The target is Endonuclease III from Archaea.

Target sequence: MADPGSYVLVVDCDGPVTIEVGALGKITFDGSYAYVGSAFGPGGLSRVDRHRELASGDRTTQHWHIDYLLGDESVQLVTVETYPDRDIECALATALREAGCEPVAAFGASDCDCGSHLWGLETLSLPVTVKTV

Starting binder sequence: QPLRDLRDYLRRNYAGISRYFEERGLEESLEAMQVFADASSQDELEQVAAQPEYERFLRDLGDFARANQ

Modelled complex:
């Protein structure tokens, strides 16, 4: 049983770059983004290792929308912030919104009422209020 | 919700399904099972279910279920 938790990925898109994100179709990205994720399944936070493998090219099979972003050559995974044993996905998204970050609407269409999984950043750094949630 | 019920089934039988797929070299179905069982939301389940390999995964899972009756 791997340890569970929430996490935030910071990715930098050397853009503008247009990526086919599975069934969402083509989306154009430019600059830095924060992706908020939850890892309470059997794999727990080992999901972050899978994200790193996709970003490095060591893994190529893409399933989730975030996988298509991570797997693109123009996208780099810059940092990962983990919150072990804390189920705080919506609190992290709220902190991003309150820091003035813009949601990417396509990444929030499903059962997340907290805005989006993906947020535009002005810098490569997460706001301090997100780090300290 | 049918996808959440499937996820619950996969989680309850995770070790058995993993072994069955590993023993038969069903690497794509093993990965699909792992990702589906690991999904944290209905959204993530739907993303996996929309992929072409999902039908193959369901067939291989059906074979597991029949073998373990």
């Amino acid at each position: 049983m791997a340890d569970p938790g929430s996490y935030v990925l910071v990715v930098d898109c050397d853009g503008p770059v247009t990526i086919e994100v599975g069934a969402l179709g083509k989306i154009t990205f430019d600059g830095s983004y924060a992706y908020v994720g939850s890892a309470f399944g059997p794999g727990g936070l080992s999901r972050v290792d899978r994200h790193r493998e996709l970003a490095s090219g060591d893994r190529t099979t893409q399933h989730w929308h975030i996988d298509y972003l991570l797997g693109d050559e123009s996208v780099q995974l810059v940092t990962v912030e983990t919150y072990p044993d804390r189920d705080i996905e919506c609190a992290l998204a709220t902190a991003l919104r309150e820091a003035g970050c813009e949601p990417v609407a396509a990444f929030g269409a499903s059962d997340c009422d907290c805005g989006s999984h993906l947020w535009g950043l002005e810098t490569l750094s997460l706001p301090v209020t997100v780090k300290t949630v | 919700q049918p996808l959440r019920d499937l996820r619950d089934y996969l989680r309850r039988n995770y070790a058995g399904i993993s072994r069955y797929f590993e023993e038969r070299g069903l690497e794509e179905s093993l990965e699909a099972m792992q990702v589906f069982a690991d999904a944290s939301s209905q959204d993530e389940l739907e993303q996996v279910a929309a992929q072409p390999e999902y039908e193959r995964f369901l067939r291989d899972l059906g074979d597991f279920a029949r073998a373990n009756q």

All structures and binding outcomes here are computed predictions, not measurements.

## Step 1

Binder glutamate 31 changes to methionine and valine 35 to isoleucine. Glu31 forms a salt bridge with target Arg59, hydrogen-bonds to His63 and touches Thr61; Val35 rests against target His63 and Trp64. The variant scores below the starting design, which remains the baseline. Both replacements keep their packing, and Ile35 also reaches target Arg50, but uncharged Met31 loses the polar bonds, the likely cost.

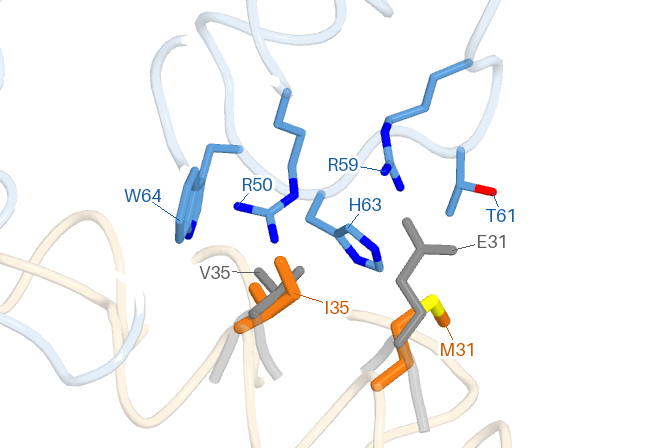
Glutamate 31 to methionine and valine 35 to isoleucine (old side chains gray, new orange) near target Arg50, Arg59, His63 and Trp64 (blue). In every panel, a dashed line is a polar contact in that particular model; the text follows the consensus of the predictions, so the two can differ.

## Step 2

Glutamate 31 changes to phenylalanine and glutamate 44 to leucine. These binder acids pair with target Arg59 and Arg47, respectively. The changes are predicted to diminish binding sharply and are dropped. The binder cannot be placed reliably, plausibly because hydrophobic side chains cannot balance the arginines' charge.

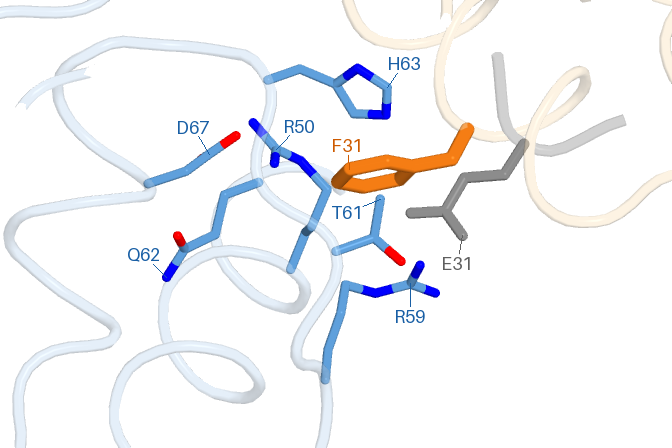
Glutamate 31 to phenylalanine, near target Arg50, Arg59 and His63.

## Step 3

Arginine 11, which lies against target Pro42, changes to tryptophan, and alanine 32, which grazes target His63, to leucine. The pair is predicted to improve binding and enters the baseline. Both positions keep their contacts, while binder Ser40 loses hydrogen bonds. Tryptophan's flat ring may suit proline, but the contacts do not explain the gain.

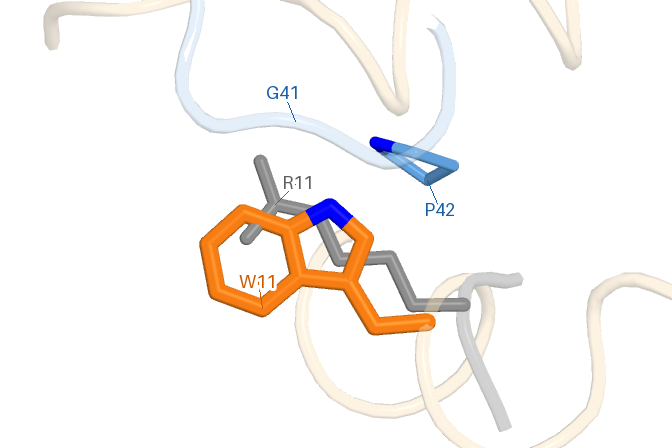
Arginine 11 to tryptophan, beside target Gly41 and Pro42.

## Step 4

Arginine 4 changes to lysine and glutamate 31 to threonine. The original residues form salt bridges with target Asp111 and Arg59, respectively. The variant is inferior by the score and is discarded. Both bridges disappear, and Thr31 only brushes target His63, probably because a short, neutral side chain cannot engage the arginine beyond it.

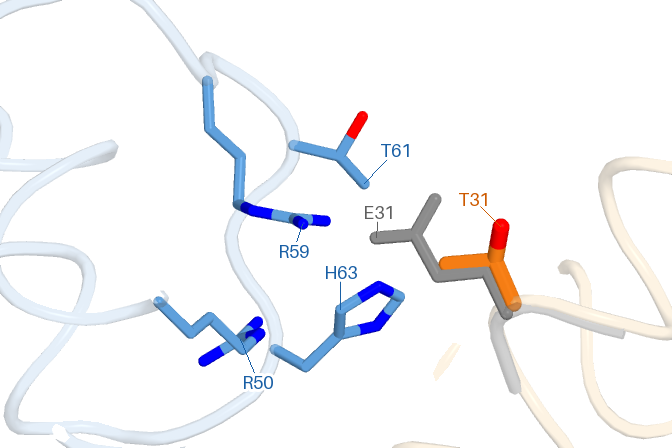
Glutamate 31 to threonine, near target Arg59, Thr61 and His63.

## Step 5

This step changes tyrosine 14 to phenylalanine, glutamate 31 to tyrosine, alanine 37 to serine and glutamine 47 to glutamate. Tyr14 and Ala37 touch target Pro42, Glu31 pairs with target Arg59, and Gln47 hydrogen-bonds to target His65. The result scores far below the baseline, which stands. No dependable complex emerges; losing the acid at 31 and the amide donor at 47 may both contribute.

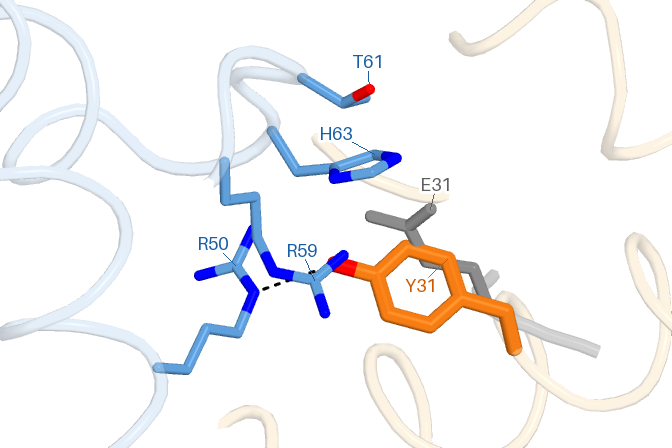
Glutamate 31 to tyrosine, near target Arg50, Arg59 and His63.

## Step 6

Arginine 4 and glutamate 31 each change to lysine, alanine 37 to isoleucine and alanine 39 to tyrosine. Their respective target partners include Asp111, Arg59, Pro42 and, marginally, Arg47 and Trp64. The set is predicted to impair binding severely and is rejected. The binder's placement is uncertain, though repulsion between Lys31 and target Arg59 is a plausible factor.

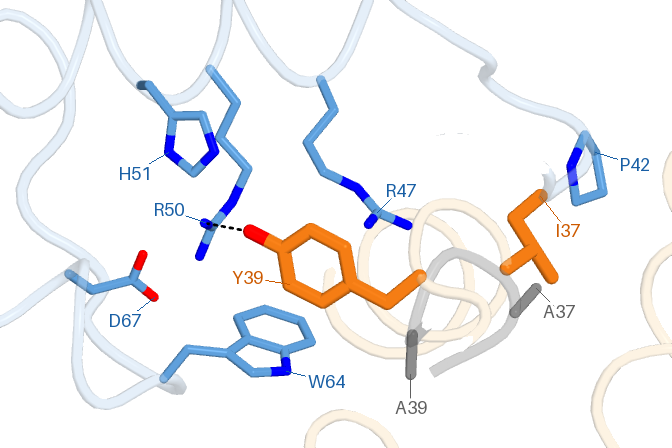
Alanine 39 to tyrosine and alanine 37 to isoleucine, near target Pro42, Arg47 and Trp64.

## Step 7

Alanine 15, without a stable target contact, changes to valine, and glutamine 51, which skims target Gln62, His63 and Tyr68, to serine. The variant scores about level with the baseline and is not kept. Ser51 gains a hydrogen bond to target His63 while binder Glu31 loses its own, so the effects may cancel.

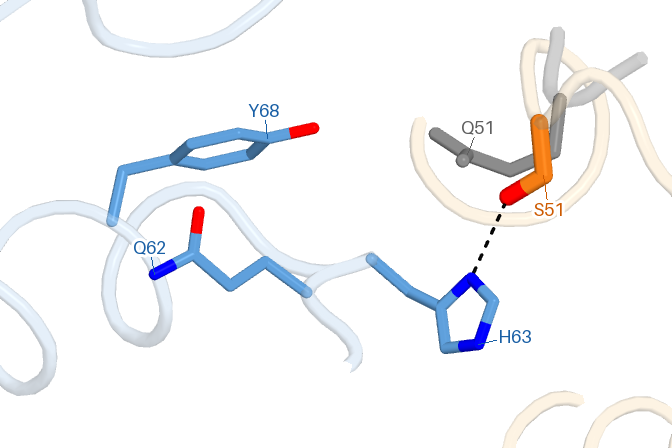
Glutamine 51 to serine, near target Gln62, His63 and Tyr68.

## Step 8

Arginine 4 changes to phenylalanine and glutamine 42 to leucine. Both originals engage target Asp111, by a salt bridge and a backbone hydrogen bond, respectively. Predicted binding is essentially unchanged, and the baseline stays. Both bonds vanish, suggesting that they contribute little, although new packing between binder Glu31 and target His63 may compensate.

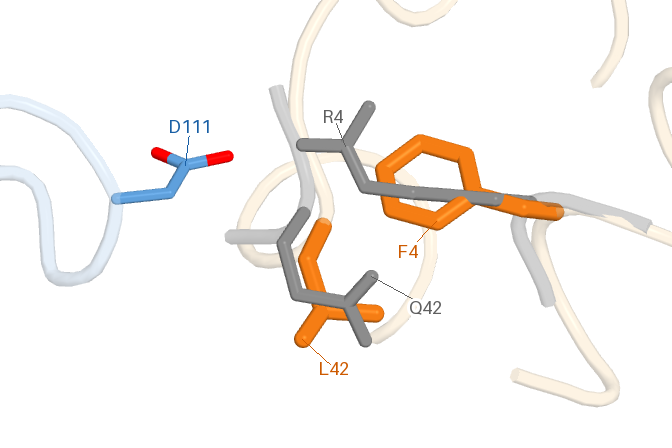
Glutamine 42 to leucine and arginine 4 to phenylalanine, with target Asp111.

## Step 9

Glutamate 31, the partner of target Arg59, changes to histidine, and serine 40, a loop residue against target Ser38, to leucine. Far inferior by the score, the variant is dropped. Its bound arrangement is unresolved. Histidine lacks the negative charge, and leucine may crowd the target strand.

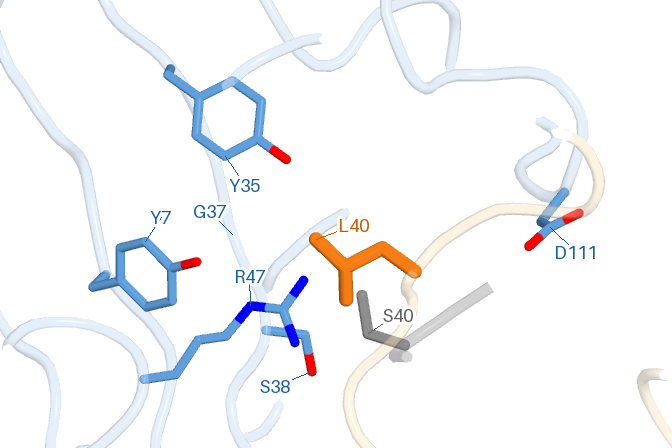
Serine 40 to leucine, near target Tyr35, Ser38 and Arg47.

## Step 10

Alanine 39 changes to tyrosine, glutamate 44 to glycine, valine 48 to histidine and glutamine 51 to serine. Glu44 bonds with target Arg47 and Tyr35 and lies against Trp64; the others make only glancing contacts. The combination is predicted to diminish binding greatly and is discarded. No trustworthy interface results. Glycine may be costly because it removes the acid and tends to loosen helices.

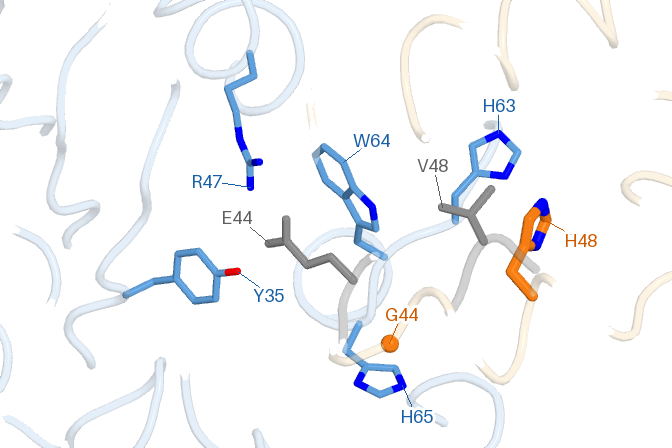
Glutamate 44 to glycine and valine 48 to histidine, overlaid on the baseline's pose near target Arg47, His63 and Trp64.

## Step 11

Arginine 4 changes to asparagine, aspartate 38 to phenylalanine, glutamine 47 to tyrosine and glutamine 51 to serine. Arg4 pairs with target Asp111, Asp38 and Gln47 hydrogen-bond to the target backbone at Gly43 and His65, respectively, and Gln51 skims target His63. The variant scores far below the baseline and is rejected. Both new rings pack against the target, but those backbone bonds and the Asp111 bridge are lost. Added bulk apparently cannot replace well-placed polar groups.

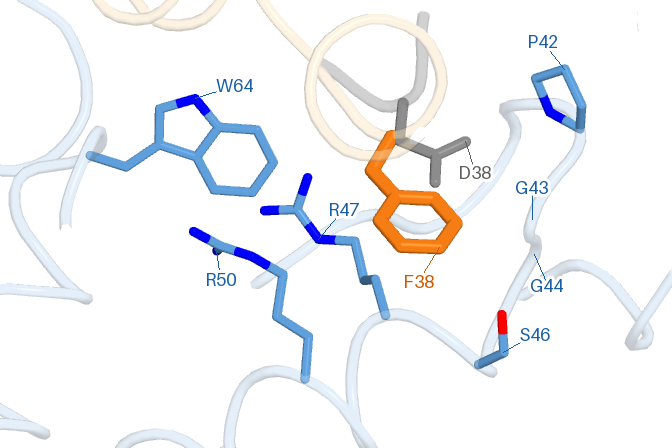
Aspartate 38 to phenylalanine, near target Gly43, Arg47 and Arg50.

## Step 12

Leucine 32 reverts to alanine, while glutamate 44 changes to glutamine, glutamine 47 to asparagine and glutamine 51 to proline. Glu44 pairs with target Arg47, Gln47 bonds to target His65, and the other two brush target His63. Binding is predicted to be strongly impaired, so the baseline holds. The geometry is unreliable, but neutralizing position 44 and shortening position 47 could undo the third helix's polar contacts.

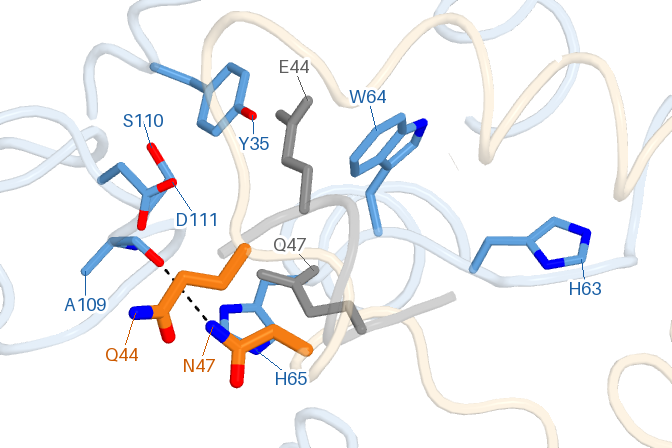
Glutamine 47 to asparagine and glutamate 44 to glutamine, near target Tyr35, Trp64 and His65.

## Step 13

Tryptophan 11 reverts to arginine, and alanine 37 changes to leucine. Both outgoing residues sit against target Pro42. The pair is markedly inferior by the score and is dropped. Binder Arg11 and Tyr14 lose hold of that proline, and Leu37 only grazes it, suggesting that the changes together disturb this patch.

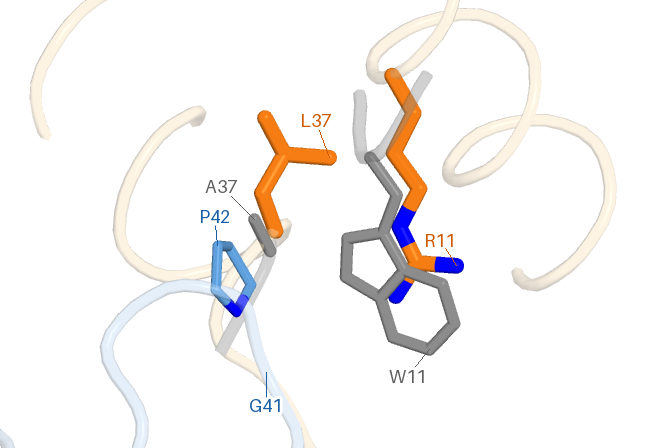
Alanine 37 to leucine and tryptophan 11 to arginine, with target Gly41 and Pro42.

## Step 14

Glutamate 22 changes to arginine, glutamate 28 to aspartate, glutamine 51 to serine and glutamate 53 to glycine. Only Gln51 has even light contact, around target His63. The set is predicted to boost binding and becomes the baseline. Ser51 hydrogen-bonds to and packs against target His63, and binder Leu32, Val35 and Glu44 gain contacts. Serine may allow a closer fit, but it brings no gain in step 7, so the other changes may matter.

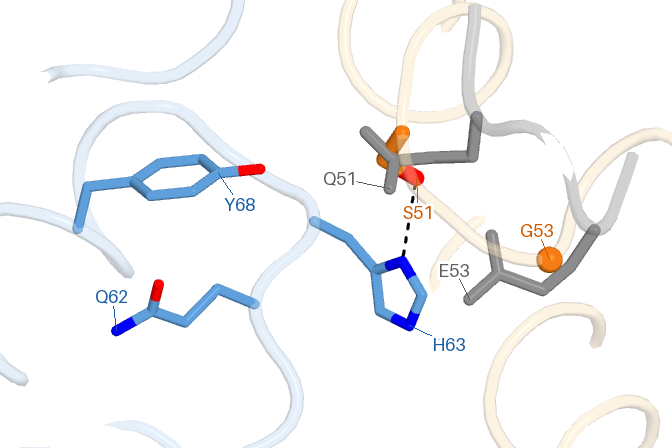
Glutamine 51 to serine and glutamate 53 to glycine, with target Gln62, His63 and Tyr68.

## Step 15

Arginine 4 changes to lysine, alanine 37 to glycine, glutamate 44 to glutamine and proline 52 to lysine. Their respective target partners include Asp111, Pro42, Arg47 and, faintly, His63. The variant scores below the baseline and is discarded. Lys4 keeps its salt bridge, so the likelier costs are Gln44's lost pairing with target Arg47 and Gly37's reduced packing.

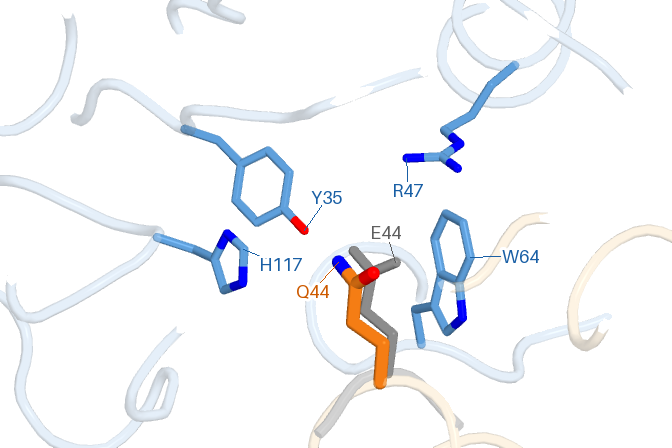
Glutamate 44 to glutamine, near target Tyr35, Arg47, Trp64 and His117.

## Step 16

Tryptophan 11 changes to arginine, glutamate 31 to aspartate, valine 35 to alanine and glutamate 55 to arginine. Trp11 touches target Pro42, Glu31 bridges target Arg50 and Arg59, Val35 meets target Arg50, His63 and Trp64, and Glu55 has no regular partner. The score is comparable, and the baseline is retained. Arg11 and Ala35 preserve most of the packing, while Asp31 pairs with target Arg59 and bonds to His63, suggesting that a shorter acid suffices.

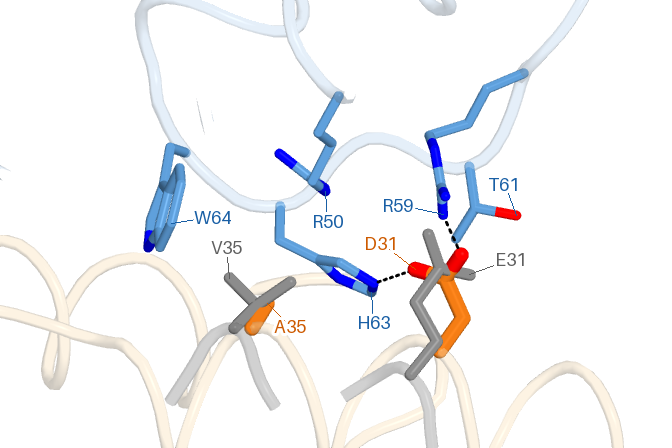
Glutamate 31 to aspartate and valine 35 to alanine, near target Arg59, His63 and Trp64.

## Step 17

Alanine 37, against target Pro42, changes to tyrosine, and proline 52, at the fringe of target Gln62, His63 and Tyr68, to histidine. Predicted binding hardly moves, and neither change is kept. Tyr37 still meets the proline and His52 remains peripheral, so position 37 apparently has room for a ring.

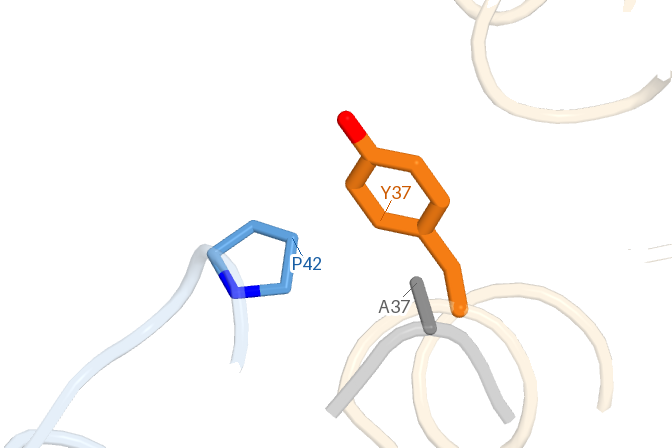
Alanine 37 to tyrosine, beside target Pro42.

## Step 18

Alanine 37 changes to glutamate and glutamine 47 to arginine. Ala37 contacts target Pro42, and Gln47 lies along target Trp64 and His65. The variant scores far below the baseline and is rejected. With no reliable complex, explanations are tentative: a charge may suit the proline poorly, and arginine may not reproduce glutamine's hydrogen bonds.

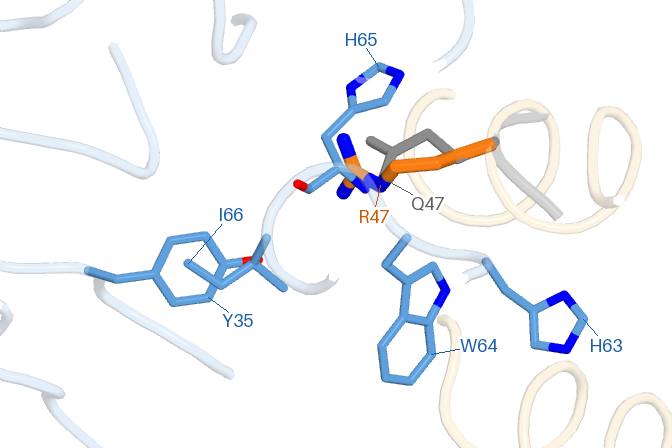
Glutamine 47 to arginine, overlaid on the baseline's pose near target Trp64 and His65.

## Step 19

Glutamate 31 changes to aspartate and alanine 39 to serine. Glu31 pairs with target Arg50 and Arg59, while Ala39 just reaches target Arg47 and Trp64. Superior by the score, the variant becomes the baseline. Asp31 keeps the bridge to target Arg59 and hydrogen-bonds to Thr61 and His63, Ser39 bonds to target Trp64, and binder Asp38 gains a salt bridge with target Arg47. This richer polar network probably helps, though neither change is tested alone.

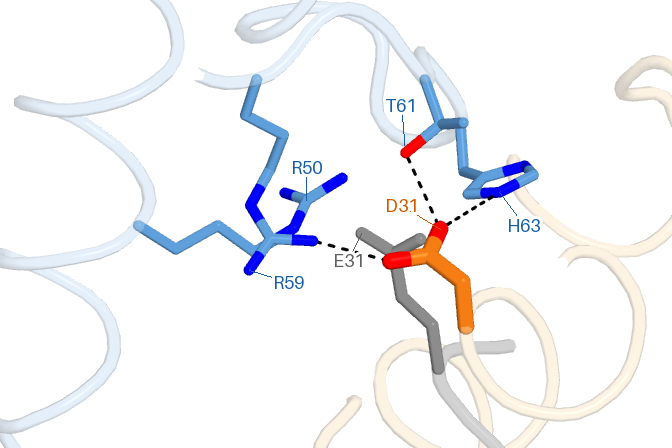
Glutamate 31 to aspartate, near target Arg59, Thr61 and His63.

## The resulting design

The step 19 design is the best overall and scores far above the start. It carries Trp11, Arg22, Asp28, Asp31, Leu32, Ser39, Ser51 and Gly53.

Final binder sequence: QPLRDLRDYLWRNYAGISRYFRERGLEDSLDLMQVFADSSSQDELEQVAASPGYERFLRDLGDFARANQ

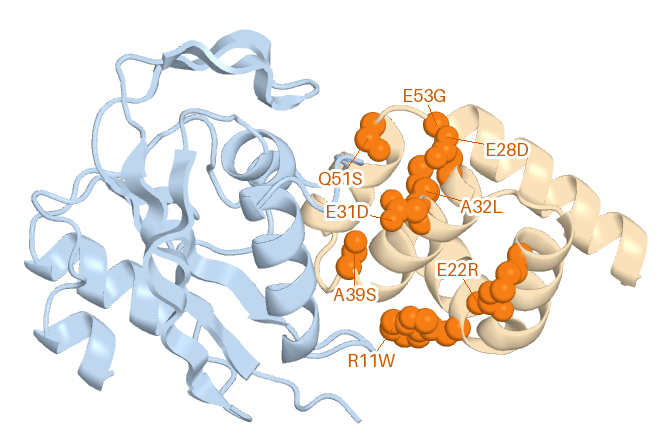
The final complex, with the target pale blue, the binder pale orange and side chains that differ from the start as orange spheres.

## What the target favors

The predictions favor binder acids facing the target's arginines: aspartate or glutamate at 31 for target Arg59, and Asp38 and Glu44 for target Arg47. Along target His63, Trp64 and His65, they favor glutamine at binder position 47, small hydroxyl side chains at 39 and 51, and aliphatic packing at 32, 35 and 48. Target Pro42 appears to want a packing partner, supplied here by binder Trp11, whereas the salt bridge from binder position 4 seems dispensable.

Because the changes come in groups, individual effects remain inferences. Even so, every variant that removes the acid at 31, 38 or 44, or replaces Gln47, scores below its baseline. The predictions argue most consistently against neutralizing those acids or altering that amide, and more tentatively against bulky side chains at binder loop positions 39 and 40.